# Designing a nanobody against a PEP-CTERM protein

The target is a bacterial PEP-CTERM sorting domain-containing protein. Its binding site consists mostly of strands and loops, with a hydrophobic patch beside polar and charged residues.

Target sequence: MSSTTLRIIALALGAAGLAGQAQAAAITLTDGALAYQQNFDSLAKSGTSSSLPAGWSFLETLGNANTSYAAGTGSDNAGNTYSFGSAGSSERALGGLQSGNLLSVFGASFTNQASRSVASVAIAYVGEQWRLGASGRNDRLNFQYSTNASSLSTGTWTDVDALDFVSPISTGSARALDGNLAANSRSLNSSLNGLNLAQGATLWLRWNDFNASGADDGLAVDNFSLNATLAPVPEPGSYALLLAGLGVVGLVSRRRLGR

Starting nanobody: QVQLVESGGGLVQAGGSLRLSCTASGRTSSISAMAWFRQAPGKERDRVSAIRLKDGGTWYHDSVKGRFTISRDNAKNTVYLQMNSLKPEDTAVYYCAASEDEIFGTTEGADYWGQGTQVTVSS

Here is the predicted structure of the unmutated complex.
């Protein structure tokens, strides 16, 4: 079996397993709505939840995987997907903490419903560190996009290193960190160029933390924005008018020279 | 396509060490991660360790953390698993796997598999 055949079989089984659950709708890009912002303040502030903003999803794998994330301050070192924030605060960030029994991936999808292809998107977000798990190394949220995925685990993915969040704190004892503080966060921005995302096609974005040596860090995404730029529409008559105009100038010039 | 060839398995006494190697050949530039899985008799195939080729980030199952070390030699397209302080419960067939997608769990998501190498730890 080719690897492509195996992925198709796994996707079909995954889709069949989700037949009784609503798939989160992709965020739509339209001619009138090419900008999108997400501050994650709708994430749970306590306990657990499976509810994410429209277009966002997470995927957990390995033995402790489930379909819920937890609200946390970074004080818990358990592998999970997290709504990170101060206790009870409405200011939340979407993140995770990886472990030997749980890997977490999260991301969003955007469907082009505009009248033209999306040529590029500008992406910005704030990476936040909510826990230092071990010192002497930095952890990383790896950012990727796909124009052919149908889920966080299908398709082919392109790295954009400028959008990776590298943990800013790597010294001291393992501890919770307030990821809202400037010292524990970084603003990141870059553009995805050459997308050629046709009308009806979907752009997927994801963040994946490959577990760091020792206990993992708690890393999160906040204040996400995306601004799409559509491809220019060739003017069907513009080049014809230009060529016709040049022809007229040529003919007039030739007649005057022939006098 | 990618082909994976493992080596280094064998019989070892409890407390001993082995070093497994996995060499990738073919269209290796498309590979984002490599991993070691193991399957003991009557058990599911479990991921033991993984390495992200982009930055060398590593992952270890809790049962091997502190005892096993995954490493790579990108020039040779080879990943190693150094297995120290081996226990009888580490007895399994060890499989090298590779994926074009750096996220993959037990057996899903892996694009390429080796044939496996037997590791036997005697008490």
């Amino acid at each position: 079996m080719s690897s492509t055949t195996l992925r198709i079989i796994a996707l079909a089984l995954g889709a069949a397993g989700l037949a009784g659950q609503a798939q989160a709708a992709a965020i739509t890009l339209t001619d009138g709505a090419l900008a999108y912002q997400q501050n994650f303040d709708s994430l749970a502030k306590s306990g657990t939840s499976s509810s994410l903003p429209a277009g966002w999803s997470f995927l957990e794998t390995l033995g402790n995987a489930n379909t819920s994330y937890a609200a946390g301050t970074g004080s818990d070192n358990a592998g999970n997907t997290y709504s990170f924030g101060s206790a009870g605060s409405s200011e939340r960030a979407l993140g995770g903490l990886q472990s030997g029994n749980l890997l977490s991936v999260f991301g969003a999808s955007f469907t082009n419903q505009a009248s033209r292809s999306v040529a590029s998107v500008a992406i910005a977000y704030v990476g936040e560190q909510w826990r230092l798990g071990a010192s002497g190394r930095n952890d990383r949220l790896n950012f990727q996009y796909s124009t052919n995925a149908s889920s966080l685990s299908t398709g082919t993915w392109t790295d954009v290193d400028a959008l990776d969040f590298v943990s800013p704190i790597s010294t001291g004892s393992a501890r919770a960190l307030d990821g809202n503080l400037a010292a524990n966060s970084r603003s990141l921005n870059s553009s995805l160029n050459g997308l050629n995302l046709a009308q009806g096609a979907t752009l997927w974005l994801r963040w994946n933390d490959f577990n760091a040596s020792g206990a993992d860090d708690g890393l999160a995404v906040d204040n996400f924005s995306l601004n799409a730029t559509l491809a220019p529409v060739p003017e069907p008559g513009s080049y014809a008018l230009l060529l016709a105009g040049l022809g007229v100038v040529g003919l007039v010039s030739r007649r005057r020279l022939g006098r | 396509q990618v082909q994976l060839v493992e080596s280094g398995g064998g019989l070892v006494q409890a407390g001993g060490s082995l070093r497994l190697s996995c060499t990738a050949s073919g269209r290796t530039s498309s590979i984002s991660a490599m991993a070691w899985f193991r399957q003991a008799p009557g058990k599911e195939r479990d991921r033991v360790s993984a390495i992200r080729l982009k930055d060398g980030g590593t992952w270890y199952h809790d049962s091997v953390k502190g005892r096993f070390t995954i490493s790579r030699d990108n020039a040779k397209n080879t990943v190693y698993l150094q297995m120290n302080s081996l226990k009888p419960e580490d007895t399994a067939v060890y499989y090298c796997a590779a994926s074009e997608d750096e996220i993959f769990g037990t057996t899903e998501g892996a694009d390429y598999w080796g044939q496996g190498t037997q590791v036997t730890v005697s008490s």

All structures and binding effects described here are computed predictions, not experimental findings. Residues are numbered sequentially along each chain, not by an antibody scheme.

Initially, binder A50, R52 and W59 in CDR2 surround target F210, with W59 also meeting target L62 and L103. Binder K54 pairs with target D159, D161 and D164, while D101 in CDR3 pairs with target R206. Each candidate is compared with the parent sequence, the best design at that point.

## Around target F210

The first candidate, G57S with T107V, is a predicted improvement on the starting design. Binder G57 only grazes target F210 and N211, whereas serine rests against F210. Binder position 107 makes no lasting contact either way, so the added packing is a plausible cause, though neither swap is tested alone. Both are carried forward.

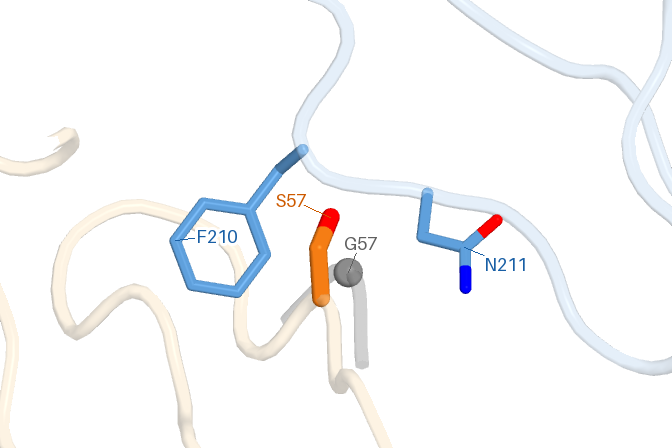
G57S beside target F210 and N211, with the old side chain gray, the new one orange and target residues blue. Dashes in these pictures mark polar contacts in a single prediction; the text counts only contacts that most of the models share.

Against the target, the variant with A50L, I51L, R52V and G105S is predicted to perform far worse than the parent sequence. It has no reliable pose, so its new contacts are unknown. Binder R52 had paired with target D159, which valine cannot do, and leucine may crowd the place where A50 meets target F210.

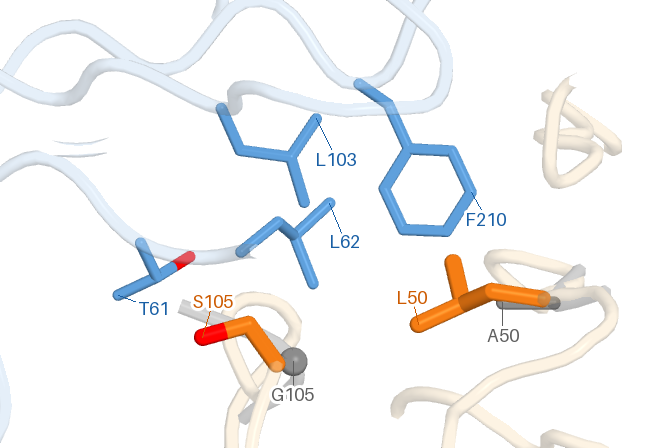
G105S and A50L laid onto the parent's pose, near target T61, L62, L103 and F210.

Introduced together, A50K and G105A give a severely compromised predicted affinity, again without a dependable pose. Lysine brings length and charge beside target F210, while alanine enlarges a glycine that brushes target T61 and L62. Both replacements of binder A50 suggest limited room, although neither is isolated. The parent sequence stands.

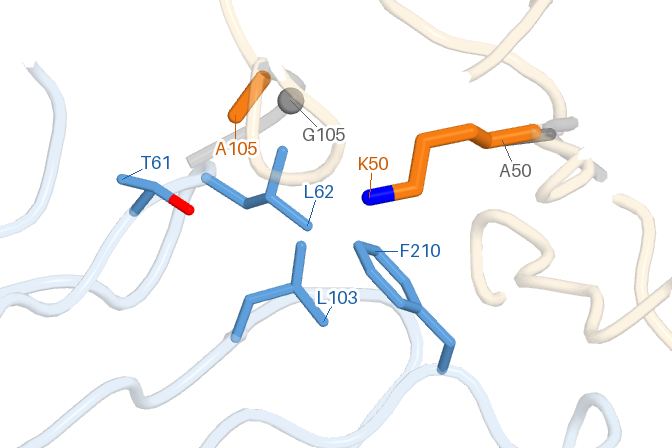
G105A and A50K with target T61, L62, L103 and F210.

## Target D159 and the CDR2 contacts

Together, S32R, S99A, F104L and E108D improve predicted binding. None of the replaced residues holds a steady contact, and among the new ones only R32, in CDR1, does. It forms a salt bridge with target D159 and a hydrogen bond to the backbone of target W157. Arginine's reach and charge probably suit this acidic edge, though the other swaps may contribute. Binder R52 also gains a hydrogen bond to target N142. All four swaps enter the parent sequence.

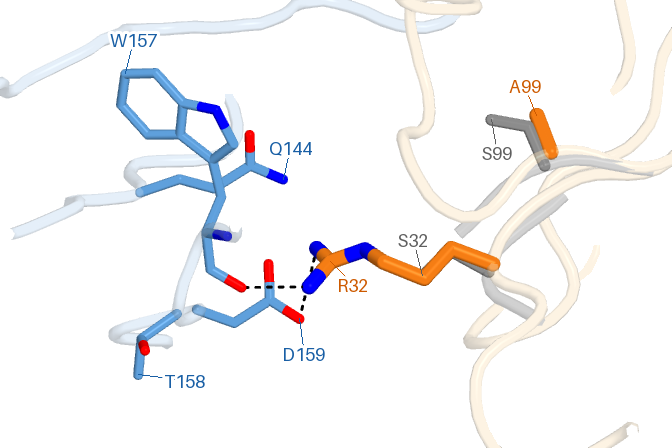
S32R and S99A with target Q144, W157, T158 and D159.

The pair R32N and S57A is a large predicted regression and cannot be placed with confidence. Asparagine lacks the charge that paired with target D159, and alanine removes a hydroxyl beside target F210. Either loss could matter, and both swaps are dropped.

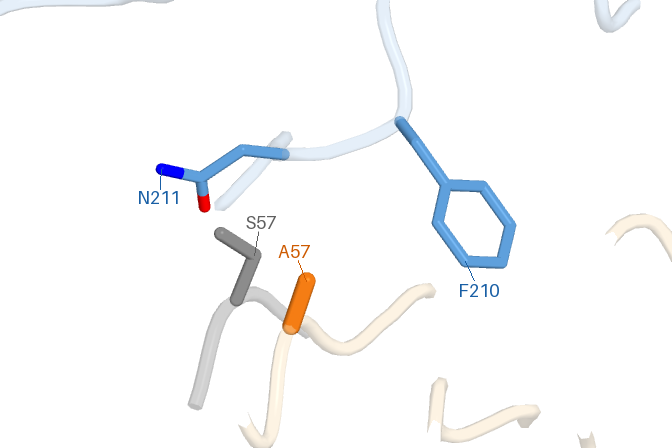
S57A beside target F210 and N211.

The candidate with D55E and T58L performs far worse than the parent sequence in the model. Binder position 55 stays at the fringe of target R140 and N142. The backbone hydrogen bond from binder T58 to target N211 disappears, as does the bond from R52 to target N142, although W59 gains packing against target F210. Since leucine has the same backbone groups, a shift of CDR2 seems likely.

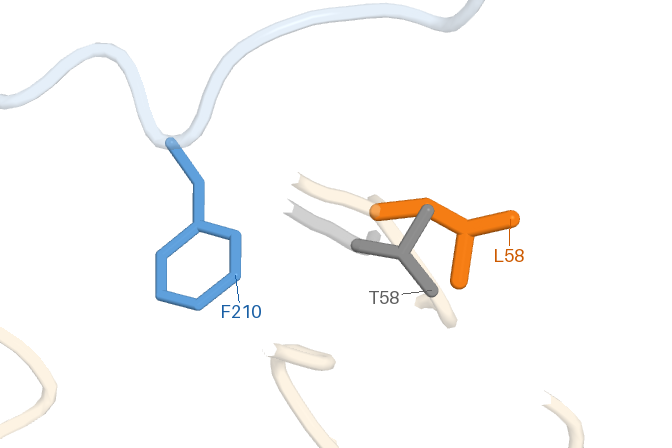
T58L beside target F210.

## The polar surface from target R206 to D159

With I103L and G105R, expected affinity falls sharply, and no trustworthy pose emerges. Binder I103 had lain against target R206, while G105 had no stable partner. Altered branching may spoil the former contact, or a bulky arginine may disturb CDR3.

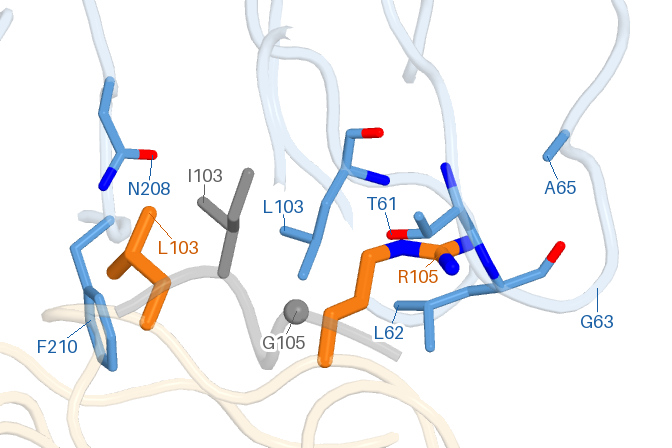
G105R and I103L laid onto the parent's pose, near target T61, L62, N208 and F210.

Combining R32P, K54R, T58I and I103F greatly weakens predicted binding. All four binder positions had contacts: R32 and K54 with the target's acidic edge, T58 with its N211 and I103 with its R206. Proline cannot replace arginine's polar bonds, and phenylalanine may be too bulky, but without a credible pose the causes remain uncertain.

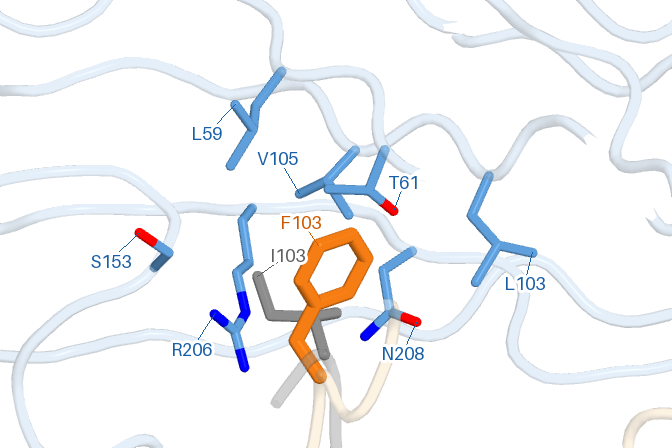
I103F among target L59, V105, S153, R206 and N208.

The set D101T, E102Y, I103D and G105D is a steep computed regression, with its placement unresolved. It removes the binder charge that paired with target R206 and the glutamate that hydrogen-bonded to target Q144 and N208. The new aspartates apparently cannot compensate.

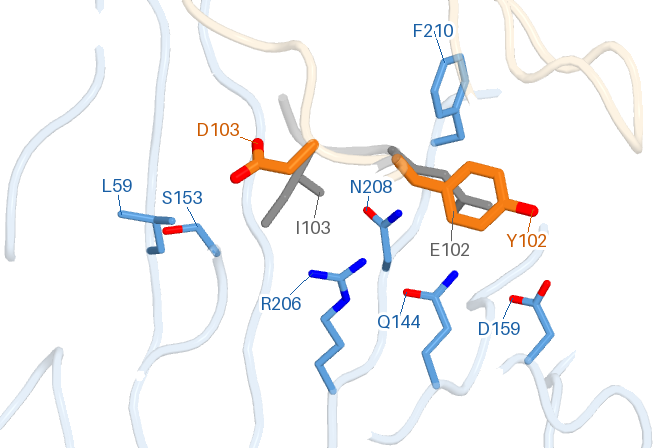
E102Y and I103D laid onto the parent's pose, near target Q144, R206, N208 and F210.

Against the target, the R32T and D101R variant is expected to fare much worse than the parent sequence, and it finds no convincing pose. Threonine gives up the charge facing target D159, while arginine at binder position 101 would probably repel target R206.

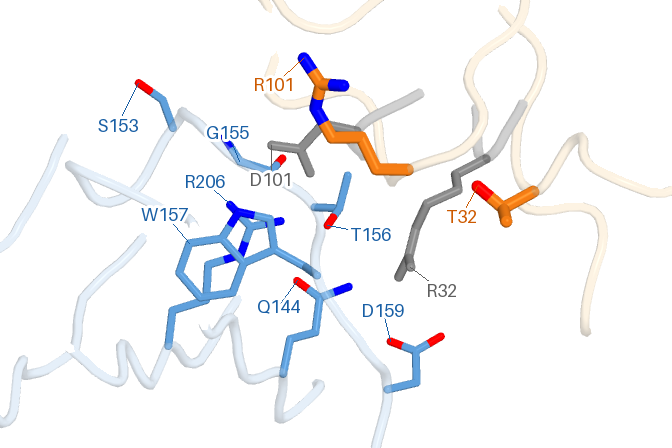
D101R and R32T with target S153, W157, D159 and R206.

Introducing R32K and R52K gives a much lower modelled affinity, despite conserving charge. Binder K32 still bonds to the backbone of target W157, and K52 still touches target F210, but neither pairs with target D159. Contact with target N142 is also lost, and binder D62 lets go of target G100 and N101. Arginine's broad guanidinium group may support arrangements that lysine's single amine cannot.

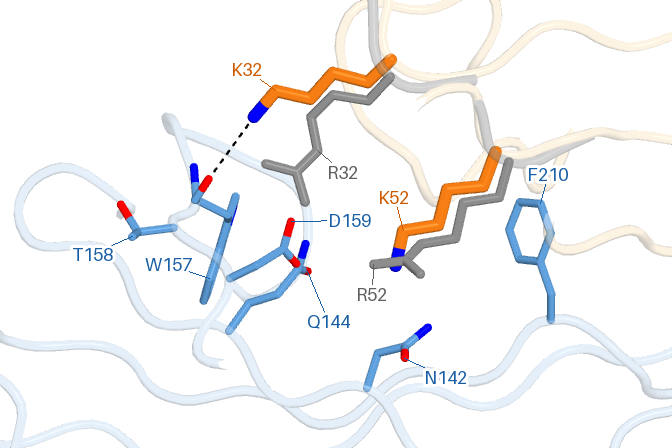
R52K and R32K with target N142, W157, D159 and F210.

Together, R32N and D101N strongly weaken predicted binding. Binder N32 holds neither of arginine's contacts. Binder N101 trades the salt bridge to target R206 for hydrogen bonds to that residue and to the backbone of target S153 and G155, while R52 loses contact with target N142. Neutral amides seem poor substitutes for this pair of charges, and the parent sequence remains unchanged.

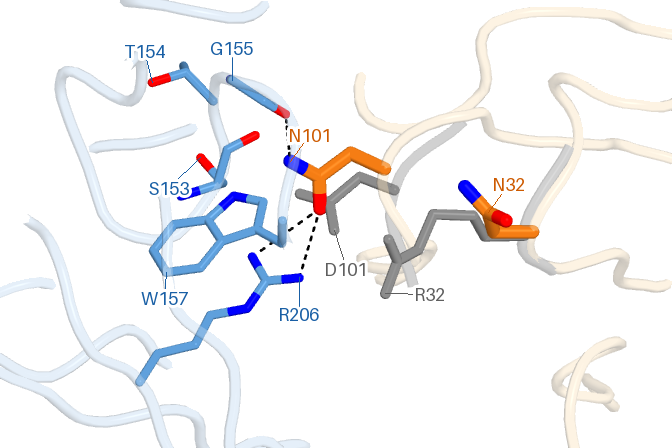
D101N and R32N near target S153, G155, W157 and R206, with the old binder laid onto the new pose.

## The hydrophobic patch and its rim

The candidate carrying I51L and S57N is a large predicted step back. Binder position 51 stays marginal, but N57 loses serine's close fit against target F210. Binder R52 also parts from target N142 and D159 and lies near the like-charged target R140, suggesting that CDR2 has been displaced.

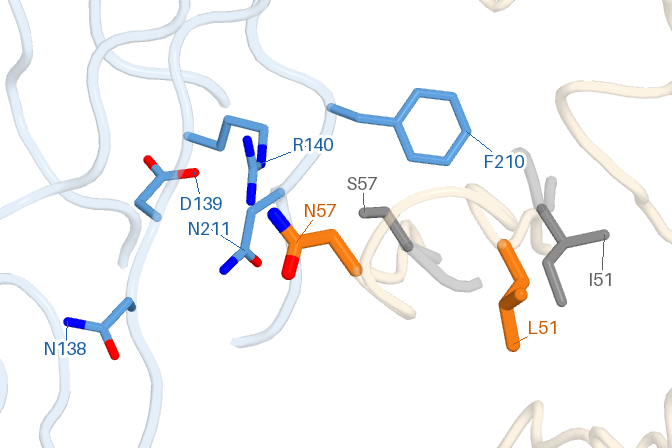
S57N and I51L with target D139, R140, F210 and N211.

The variant with I51P, S57W, G105R and D108N performs far below the parent sequence in the model, with no reliable pose. Of these binder positions, only S57 had a firm contact, with target F210. Tryptophan may overfill that space, and proline may distort the backbone.

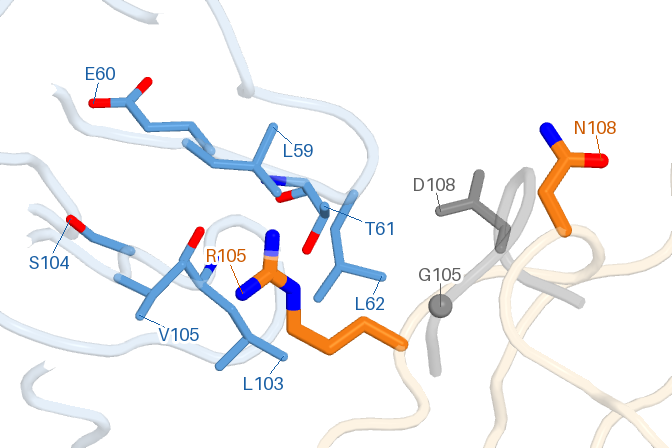
G105R and D108N laid onto the parent's pose, near target L59, T61, L62 and L103.

With R52T and D108P, predicted affinity is heavily compromised. Binder T52 still meets target F210 but no longer reaches target N142 or D159. New contacts from binder D55 to target R140 and from binder K65 to target G214 do not make up the difference. Binder position 108 has no steady contact before or after, though proline could reshape CDR3.

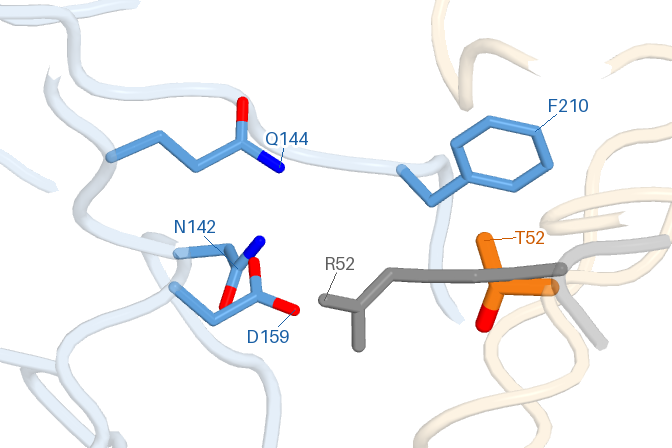
R52T with target N142, Q144, D159 and F210.

Together, G105V and T106F improve predicted binding. Binder T106 had no lasting contact, whereas F106 nestles against target T61, L62, L103 and F210. Covering this largely nonpolar patch with an aromatic ring plausibly explains the gain, although binder V105 may shape the loop without a steady contact of its own. Binder I103 gains contact with target N208, while W59 leaves target N211. Both swaps are kept.

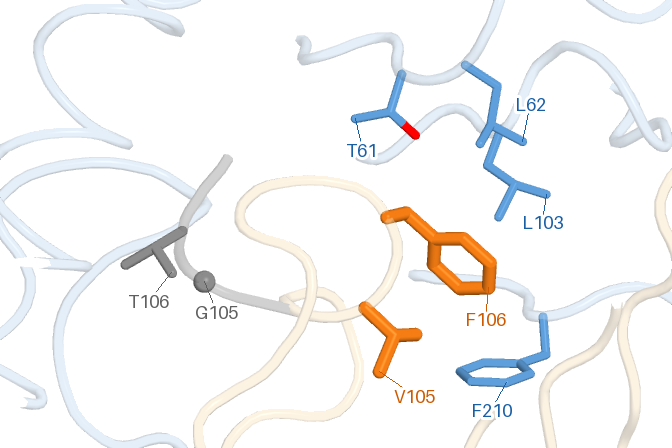
T106F and G105V near target T61, L62, L103 and F210, with the old binder laid onto the new pose.

The pair I51V and E102S brings essentially no predicted change and is not adopted. Binder position 51 remains peripheral. Serine gives up glutamate's hydrogen bonds to target Q144 and N208, perhaps offset by removing a negative charge near target D159. Binder R32 and R52 lose their salt bridges to that aspartate, while R52 gains a bond to target N208 and K54 engages target N142 and D164. Those bridges therefore appear replaceable in some settings.

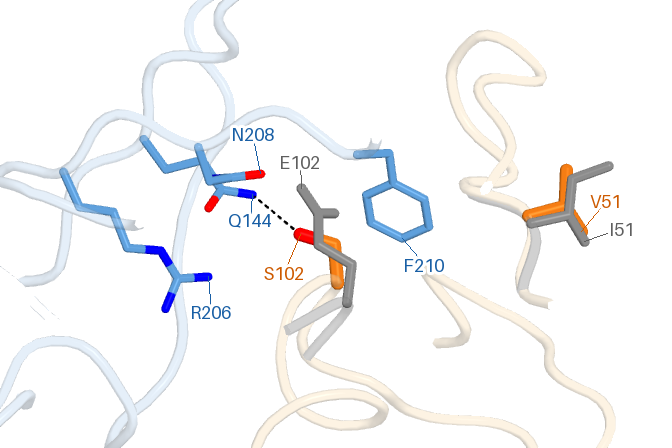
E102S and I51V with target Q144, R206, N208 and F210.

## The interface as a whole

The best design carries S32R, G57S, S99A, F104L, G105V, T106F, T107V and E108D. Its interface is confidently modelled, and it is predicted to bind far better than the starting nanobody.

Final sequence: QVQLVESGGGLVQAGGSLRLSCTASGRTSSIRAMAWFRQAPGKERDRVSAIRLKDGSTWYHDSVKGRFTISRDNAKNTVYLQMNSLKPEDTAVYYCAAAEDEILVFVDGADYWGQGTQVTVSS

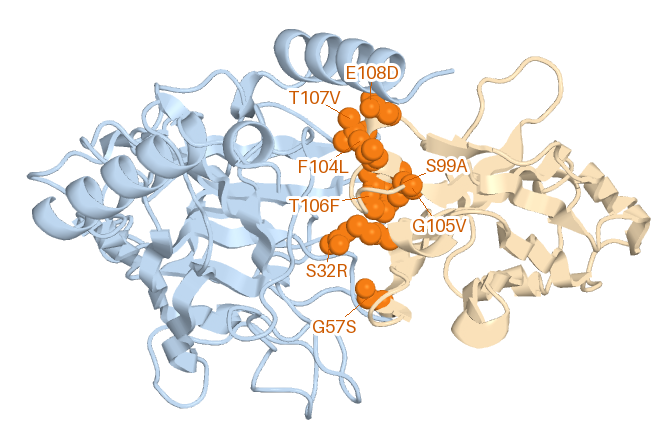
The final complex, with the target pale blue, the binder pale orange and side chains that differ from the start as orange spheres.

The predictions favor a binder that surrounds target F210 and covers target L62 and L103, using aromatic side chains at binder positions 59 and 106 and small ones at 50 and 57. They also favor arginine at binder positions 32 and 52 and lysine at 54, facing the acidic edge around target D159, with binder D101 and I103 against target R206. Binder position 102 appears more tolerant.

Because every swap comes in company, these preferences are inferences. On that basis, the predictions argue against bulk at binder positions 50 and 57, against replacing the two arginines even with lysine, and against neutralizing or reversing the charge at binder position 101.